Biochemist: The target is a DUF5615 domain-containing protein from the Bacteroidota/Chlorobiota group: MKILLDENLPKKLKADFGTEHEVKTVRDMGWLGKKNGEILGLIVFNGFDYFVTIDKNLRFQQNLDRIELKIFLLLAKNNRRETLQVLVEKIKERIQEGNLQKLNEIS

The starting nanobody, numbered sequentially, is: QVQLVESGGGLVQAGGSLRLSCAASGYTYSIEGLGWYRQAPGKERELVAGINIVRGRIYYADSVKGRFTISRDNAKNTVYLQMNSLKPEDTAVYYCAAILKGDPGKYYWGQGTQVTVSS

Modelled complex:
């Protein structure tokens, strides 16, 4: 599966997904500063399956019905790697289980 | 190594049509996506339309939706852009782009084909 991490997540979090998934950040892709509509097109073209964010102001929510992208919203007290690592394990479990919504809250 | 060759550009009057072709060769079994970008003078290169073959998804930029159609032949080596109802604002160099499986964010580009729409 291809996973895109929002720009405000710690870069080292990529390693916590292991080798089973292709994980990139918005920064890795060179998409910082691009408008939401433009990023949606790039997400579709590049074949990302999941977007992971901690920002409750979801930038793509209004367009989710129009594209095949699922969001994991991390419900955490901060954005430190050690806090988020536990939630990454839950994301990996949810992907294996299937039956995902378009928006999936992880806590 | 993927190589992309565009063709079909040219000069056309506003309201006219053009069909761009992009032939892919080399490592074509590894292609995940094929698409068209464009760049007008002094502007950033922008995605116009794209097909993700692995996911079976198609994207169109809002500025071209309903006027442009992206398609691919059964051989999977050629992608087309049918451009209808052309406007002077569509004037740009059009680039074919490819993305390979397992290497997201690394783009392979053609040399580009000029499309000029006169009023």
């Amino acid at each position: 599966m291809k996973i895109l991490l929002d720009e405000n997540l710690p870069k080292k979090l990529k390693a916590d997904f292991g080798t089973e998934h292709e994980v990139k950040t918005v920064r890795d892709m060179g998409w910082l500063g691009k408008k939401n509509g433009e990023i949606l097109g790039l997400i579709v073209f590049n074949g990302f399956d999941y977007f992971v964010t901690i920002d409750k102001n979801l930038r793509f929510q209004q367009n989710l019905d129009r594209i095949e992208l699922k969001i994991f919203l991390l419900l955490a007290k901060n954005n430190r790697r050690e806090t988020l690592q536990v939630l990454v394990e839950k994301i990996k479990e949810r992907i294996q289980e299937g039956n995902l919504q378009k928006l999936n809250e992880i806590s | 190594q993927v190589q992309l060759v565009e063709s079909g550009g040219g000069l056309v009057q506003a309201g006219g049509s053009l069909r761009l072709s992009c032939a892919a060769s080399g490592y074509t079994y590894s292609i995940e996506g094929l698409g068209w970008y464009r760049q007008a003078p002094g502007k950033e290169r922008e995605l116009v339309a794209g097909i993700n073959i692995v996911r079976g998804r198609i994207y169109y930029a809002d500025s071209v939706k309903g006027r442009f159609t992206i398609s691919r032949d059964n051989a999977k080596n050629t992608v087309y852009l049918q451009m209808n109802s052309l406007k002077p604002e569509d004037t740009a160099v059009y680039y074919c782009a490819a993305i390979l499986k397992g290497d997201p964010g690394k783009y392979y580009w053609g040399q580009g084909t000029q499309v000029t729409v006169s009023s």

Structural biologist: Every structure and outcome here is a computed prediction, unconfirmed by experiment.

Biochemist: Does the nanobody bind better with L34I and I99K?

Structural biologist: No, it is predicted to bind worse. Position 34 in CDR1 only grazes target F45 either way. In CDR3, K99 rests on target F45 and N46 as isoleucine does, but brings a positive charge near target K2, which loses its salt bridge to binder E32. Repulsion may be the cause. The starting design remains the current lead.

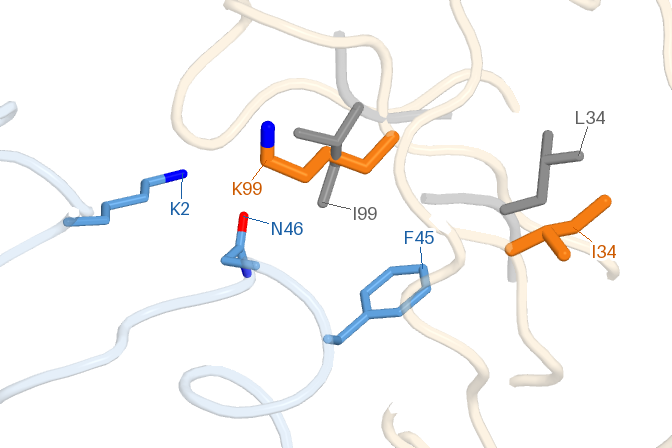
I99K and L34I, with old side chains gray, new ones orange, and target K2, F45 and N46 blue. Each close-up shows one of several predicted models, with close polar atoms joined by dashes; the text counts only contacts that most of the models share.

Biochemist: Can a variant with G33E and R57Y out-bind the current lead?

Structural biologist: No, it falls far short in the prediction, with no reliable placement. In the lead, CDR2's R57 forms salt bridges with target D49 and E68 and hydrogen-bonds to the F48 backbone. Tyrosine cannot replace that charge, and glutamate at CDR1 position 33 may crowd target F45.

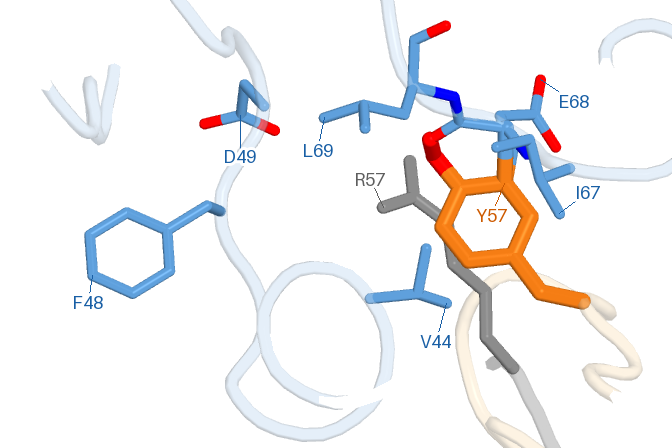
R57Y with target V44, F48, D49 and E68.

Biochemist: What would you expect from L34R, Y59V and G105F?

Structural biologist: Expect stronger binding, probably, so this becomes the current lead. CDR3's G105 hardly reaches the target, whereas F105 lies against target K24, M29 and F48. In CDR2, V59 keeps tyrosine's contacts with target G41 and V44 and adds F45, which binder R34 merely skims. Binder E44 also gains a salt bridge to target K34. Burying the new ring plausibly helps, but the mutations share the credit.

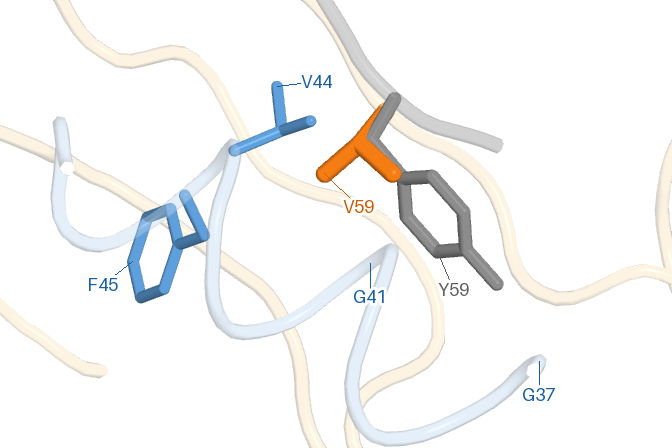
Y59V with target G37, G41, V44 and F45.

Biochemist: Are E32W, R34Y and G50R likely to hurt the interaction?

Structural biologist: Yes, the predicted loss is large, and no dependable complex emerges. Tryptophan at CDR1 position 32 cannot keep the salt bridge to target K2. Binder positions 34 and 50 both border target F45, and at 50, in CDR2, arginine may not fit where glycine does.

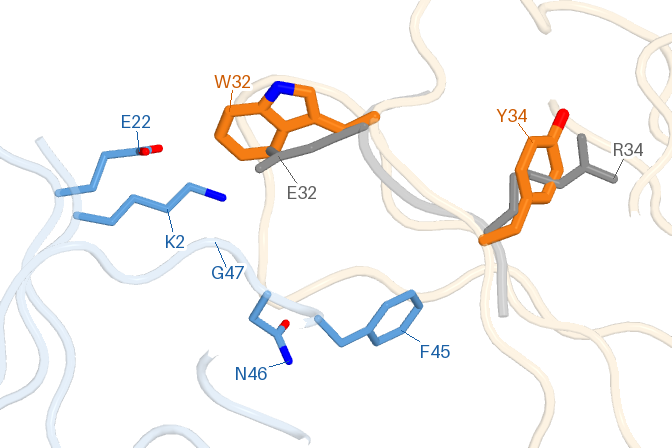
E32W and R34Y laid onto the earlier design's pose, with target K2, E22 and F45.

Biochemist: Sort V59L with Y107K: stronger binder, weaker binder, or no change?

Structural biologist: A much weaker binder, as modelled, with an uncertain pose. The lead's V59 sits against target G41, V44 and F45, and CDR3's Y107 hydrogen-bonds to target N46. Leucine may fit that helix differently, and a flexible lysine is probably a poor substitute for tyrosine's rigidly held hydroxyl.

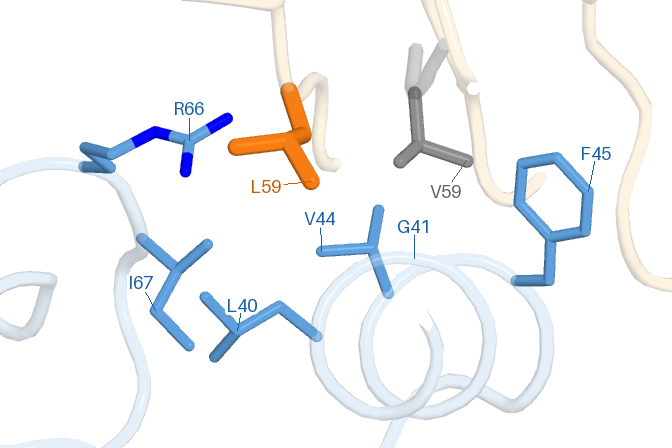
V59L with target G41, V44 and F45.

Biochemist: Does binding improve with G50A and I99L?

Structural biologist: No, it is predicted to be far worse, without a trustworthy pose. Binder G50 borders target F45, and binder I99 leans on that ring and target N46. An added methyl and a moved branch are small changes, so the fit here may be tight.

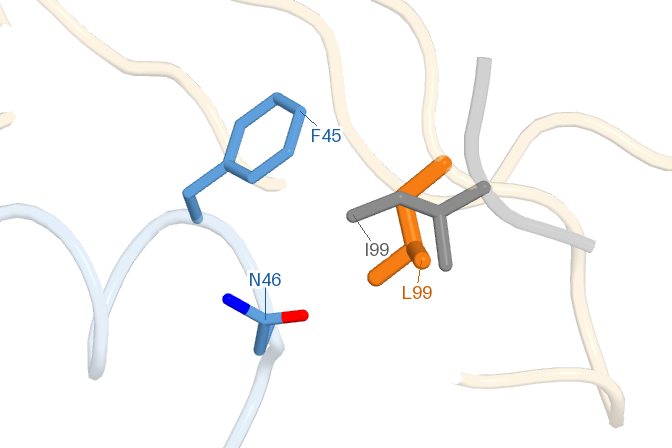
I99L with target F45 and N46.

Biochemist: Can I99L paired with I51E beat the current lead?

Structural biologist: No, its computed binding falls far short. L99 retains the contacts with target F45 and N46, and CDR2 position 51 stays marginal. However, the nanobody shifts: its framework L47 leaves target L42 and F45 for G41, and a salt bridge to target R66 replaces the one to K34. Lost hydrophobic packing may matter, though neither mutation is isolated.

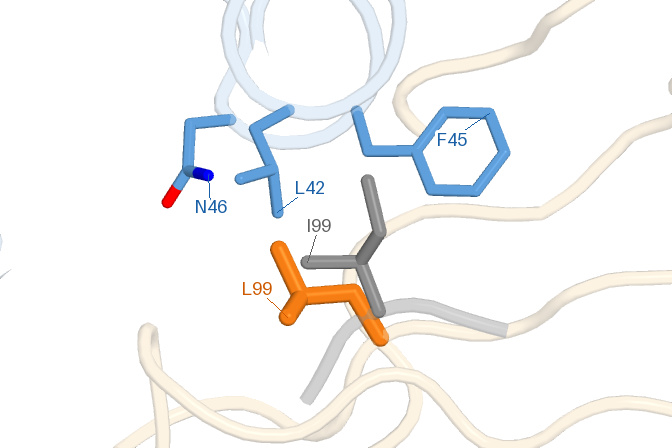
I99L with target L42, F45 and N46, the old binder laid onto the new pose.

Biochemist: What should I expect from T28I, V59Y and F105K?

Structural biologist: Expect weaker binding, likely. CDR1 position 28 has no consistent contact either way. Restoring Y59 keeps target G41 and V44 but gives up F45. K105 only brushes target D28 and M29, abandoning phenylalanine's packing on K24, M29 and F48. A salt bridge regained between binder R57 and target D49 apparently cannot compensate.

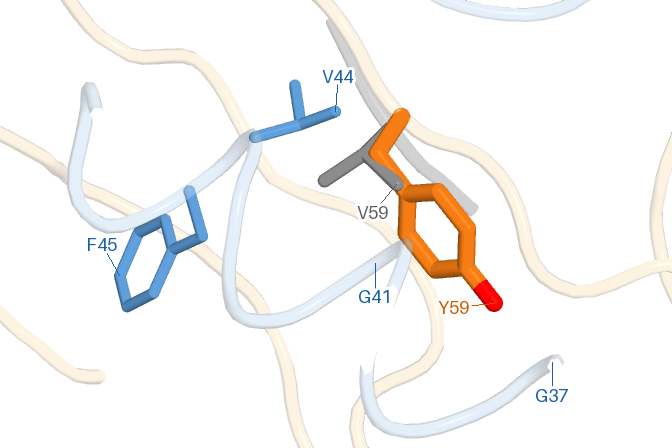
V59Y with target G37, G41, V44 and F45.

Biochemist: Is G33S with I99T likely to hurt?

Structural biologist: No, this step is predicted to help, and it gives the new current lead. S33 settles against target F45, which glycine scarcely reaches. The smaller T99 eases away from target F45 and N46, while binder Y107 regains contact with F45. The pair may make a better seat for that ring.

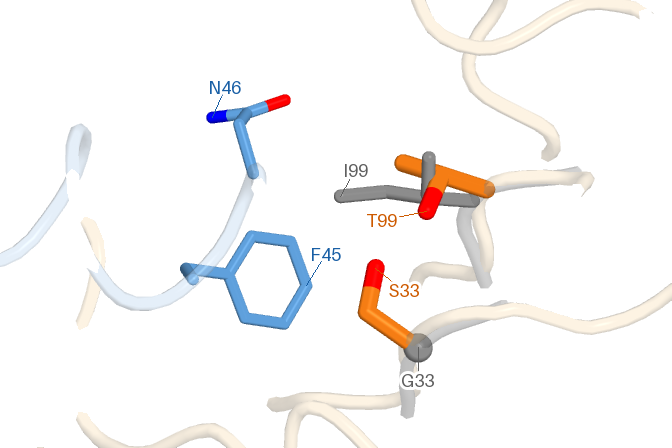
I99T and G33S with target F45 and N46.

Biochemist: Where do G50P, F105L and Y107F fall together: stronger, weaker, or unchanged?

Structural biologist: Far weaker by prediction, with no settled binding mode. The lead's F105 spans target E22, K24, M29 and F48, which leucine may cover less well. F107 lacks the hydroxyl for bonding to target N46, and proline restricts the binder's backbone beside target F45. Any of these could contribute.

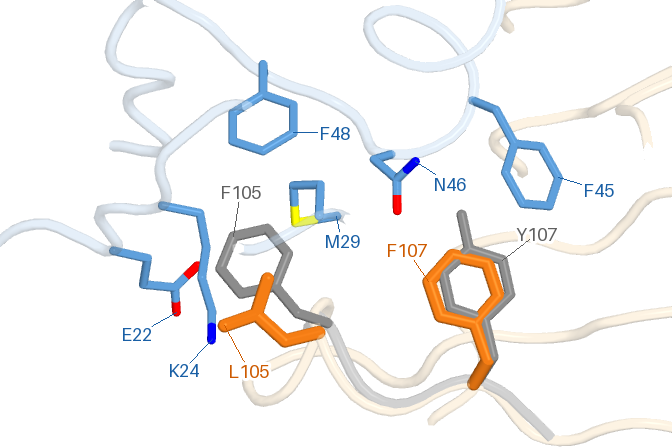
F105L and Y107F laid onto the earlier design's pose, with target K24, M29, N46 and F48.

Biochemist: Does the nanobody bind better with K101R and P104D?

Structural biologist: Yes, predicted binding is better, and both CDR3 mutations join the current lead. Position 101 makes no lasting contact before or after. P104 rests on target K2 and E22, whereas D104 forms a salt bridge with target K24. Binder F105 now reaches target K2, although framework Y37 leaves target F45. The new charge pair is a likely contributor, but it is not tested alone.

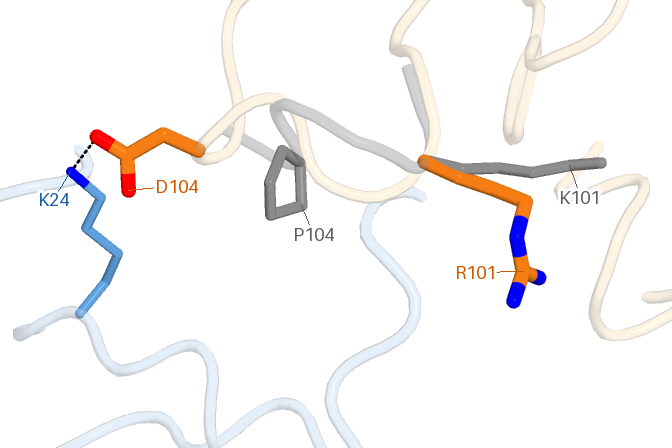
P104D and K101R with target K24, the old binder laid onto the new pose.

Biochemist: Can G50P with D103L out-bind the current lead?

Structural biologist: No, it is modelled as far weaker. P50 presses on target G41 and F45, where glycine makes little contact, but binder L47 loses that ring and binder N52 loses its hydrogen bond to the F45 backbone. CDR3 position 103 stays peripheral, near target K2 instead of E22. Several contacts appear, including a hydrogen bond from binder S33, but they seem to displace more useful ones.

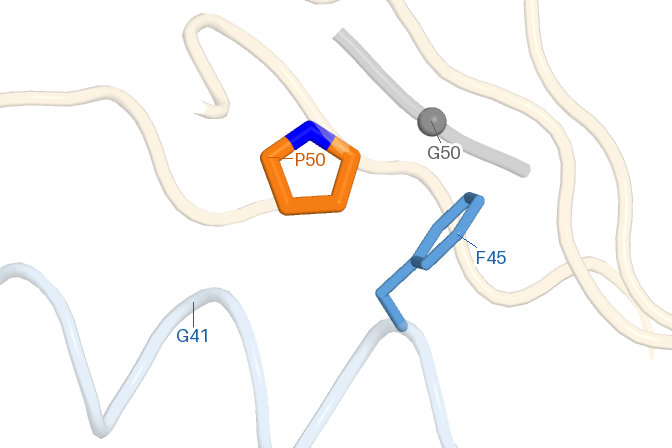
G50P with target G41 and F45.

Biochemist: What would you expect with R34S, N52E and V59T?

Structural biologist: Expect much weaker binding; the pose is unresolved. CDR2's N52 hydrogen-bonds to the target F45 backbone, probably as a donor, a role glutamate cannot fill. Threonine puts a hydroxyl where valine meets target G41 and V44. Binder R34 has so little contact that its part is unclear.

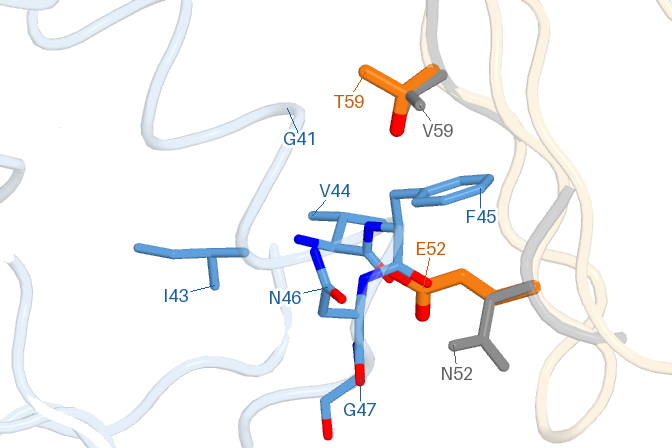
N52E and V59T laid onto the earlier design's pose, with target G41, V44 and F45.

Biochemist: Would S33G and F105D harm the interaction?

Structural biologist: Yes, severely, according to the prediction. G33 gives up serine's packing on target F45. D105 keeps only target M29 from phenylalanine's broad patch of K2, E22, K24, M29, N46 and F48. The nanobody moves, and its E32 no longer pairs with target K2. A small, charged side chain probably cannot cover that surface as a ring does.

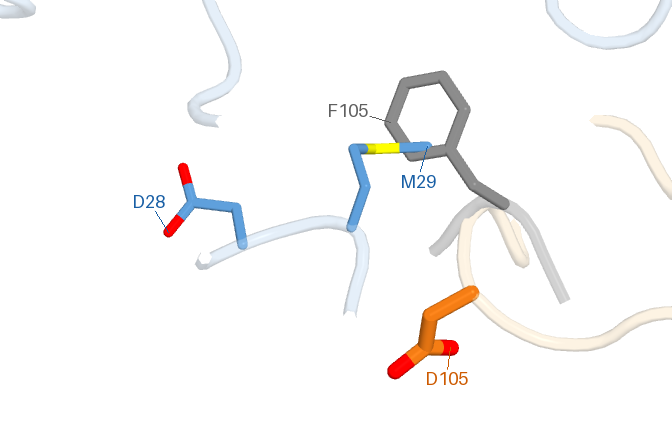
F105D with target D28 and M29, the old binder laid onto the new pose.

Biochemist: Is G35L with G102Y stronger, weaker, or no different?

Structural biologist: Much weaker, as computed, with no convincing arrangement. CDR1's G35 lies just within reach of target F45, and CDR3's G102 of target E22. Such faint contacts do not explain the loss, though bulky replacements might crowd their neighbours or strain the backbone.

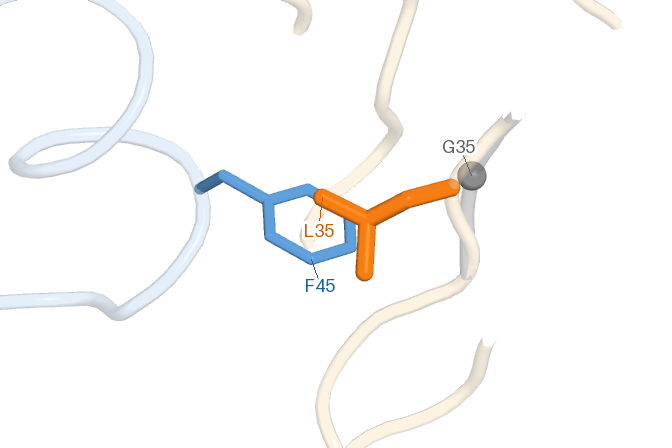
G35L laid onto the earlier design's pose, with target F45.

Biochemist: Is binding better with F105G and Y107F?

Structural biologist: No, it is predicted to be far worse, and the nanobody cannot be placed reliably. This step strips CDR3 of both the ring covering target K24, M29 and F48 and the hydroxyl available to target N46. Either loss could matter.

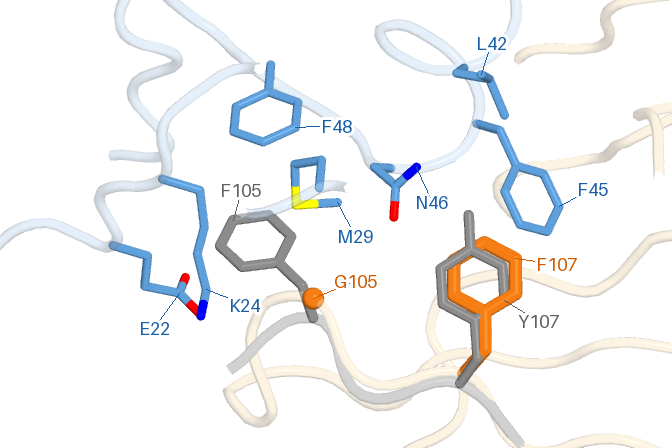
F105G and Y107F laid onto the earlier design's pose, with target K24, M29, N46 and F48.

Biochemist: Can G35A with N52D outdo the current lead?

Structural biologist: No, it falls far behind in predicted binding and has no clear pose. Aspartate matches asparagine's size but lacks its amide, probably sacrificing the bond to the target F45 backbone. Alanine also adds bulk near that residue, so the blame cannot be separated.

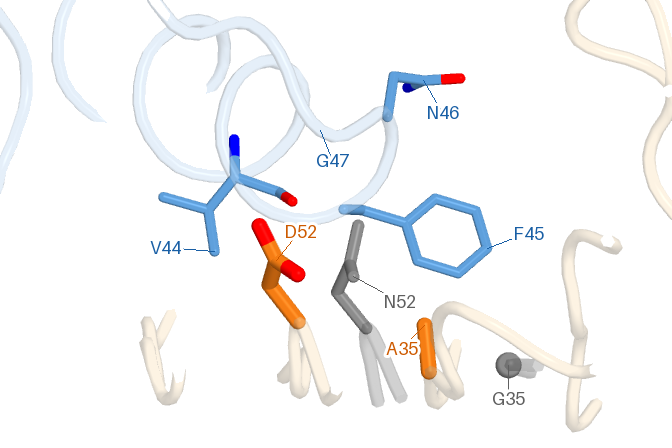
N52D and G35A with target V44, F45, N46 and G47.

Biochemist: What do you expect from I51L, R55S and Y107F?

Structural biologist: Expect far weaker binding, with no secure placement. CDR2's R55 lies against target G47, hydrogen-bonds to its backbone and forms a salt bridge with target D49. Serine is uncharged and probably too short to substitute. F107 again lacks the hydroxyl for target N46, while binder I51 only skirts target F45.

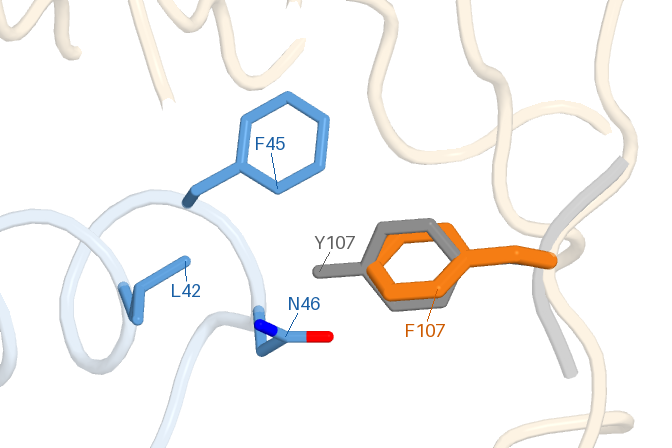
Y107F laid onto the earlier design's pose, with target L42, F45 and N46.

Biochemist: Which design is best overall?

Structural biologist: The one carrying G33S, L34R, Y59V, I99T, K101R, P104D and G105F. It is predicted to bind far better than the start, with a confidently modelled interface: QVQLVESGGGLVQAGGSLRLSCAASGYTYSIESRGWYRQAPGKERELVAGINIVRGRIVYADSVKGRFTISRDNAKNTVYLQMNSLKPEDTAVYYCAATLRGDDFKYYWGQGTQVTVSS

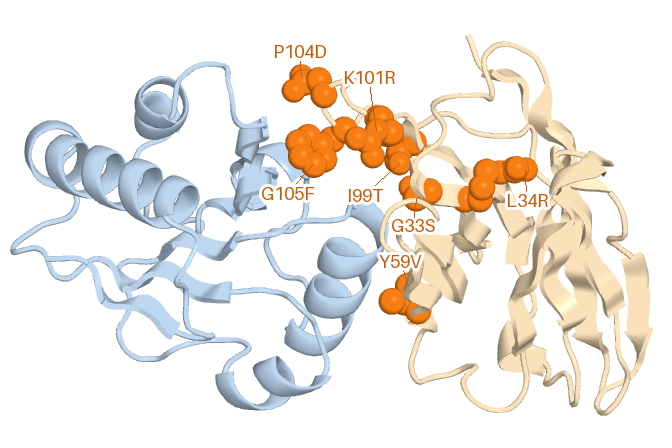
The whole final complex, with the target pale blue, the binder pale orange and side chains that differ from the start as orange spheres.

Biochemist: What does this target want from a binder?

Structural biologist: The predictions favor a close fit around the target helix bearing F45. On the binder, that means small S33 and T99, hydrophobic L47 and V59, and aromatic Y37 against target L42. They also favor an amide at binder position 52 for the target F45 backbone, tyrosine at 107 for target N46, and an aromatic ring at 105 over target K24, M29 and F48.

Around that core, they favor complementary charges: acidic binder residues at 32 and 104 for target K2 and K24, and arginines at 55 and 57 for target D49 and E68.

They disfavor replacing binder G35 or G50, acids at 52, lysine or leucine at 99, and losing the ring at 105 or the hydroxyl at 107. Every step combines mutations, so each single-position preference remains an inference.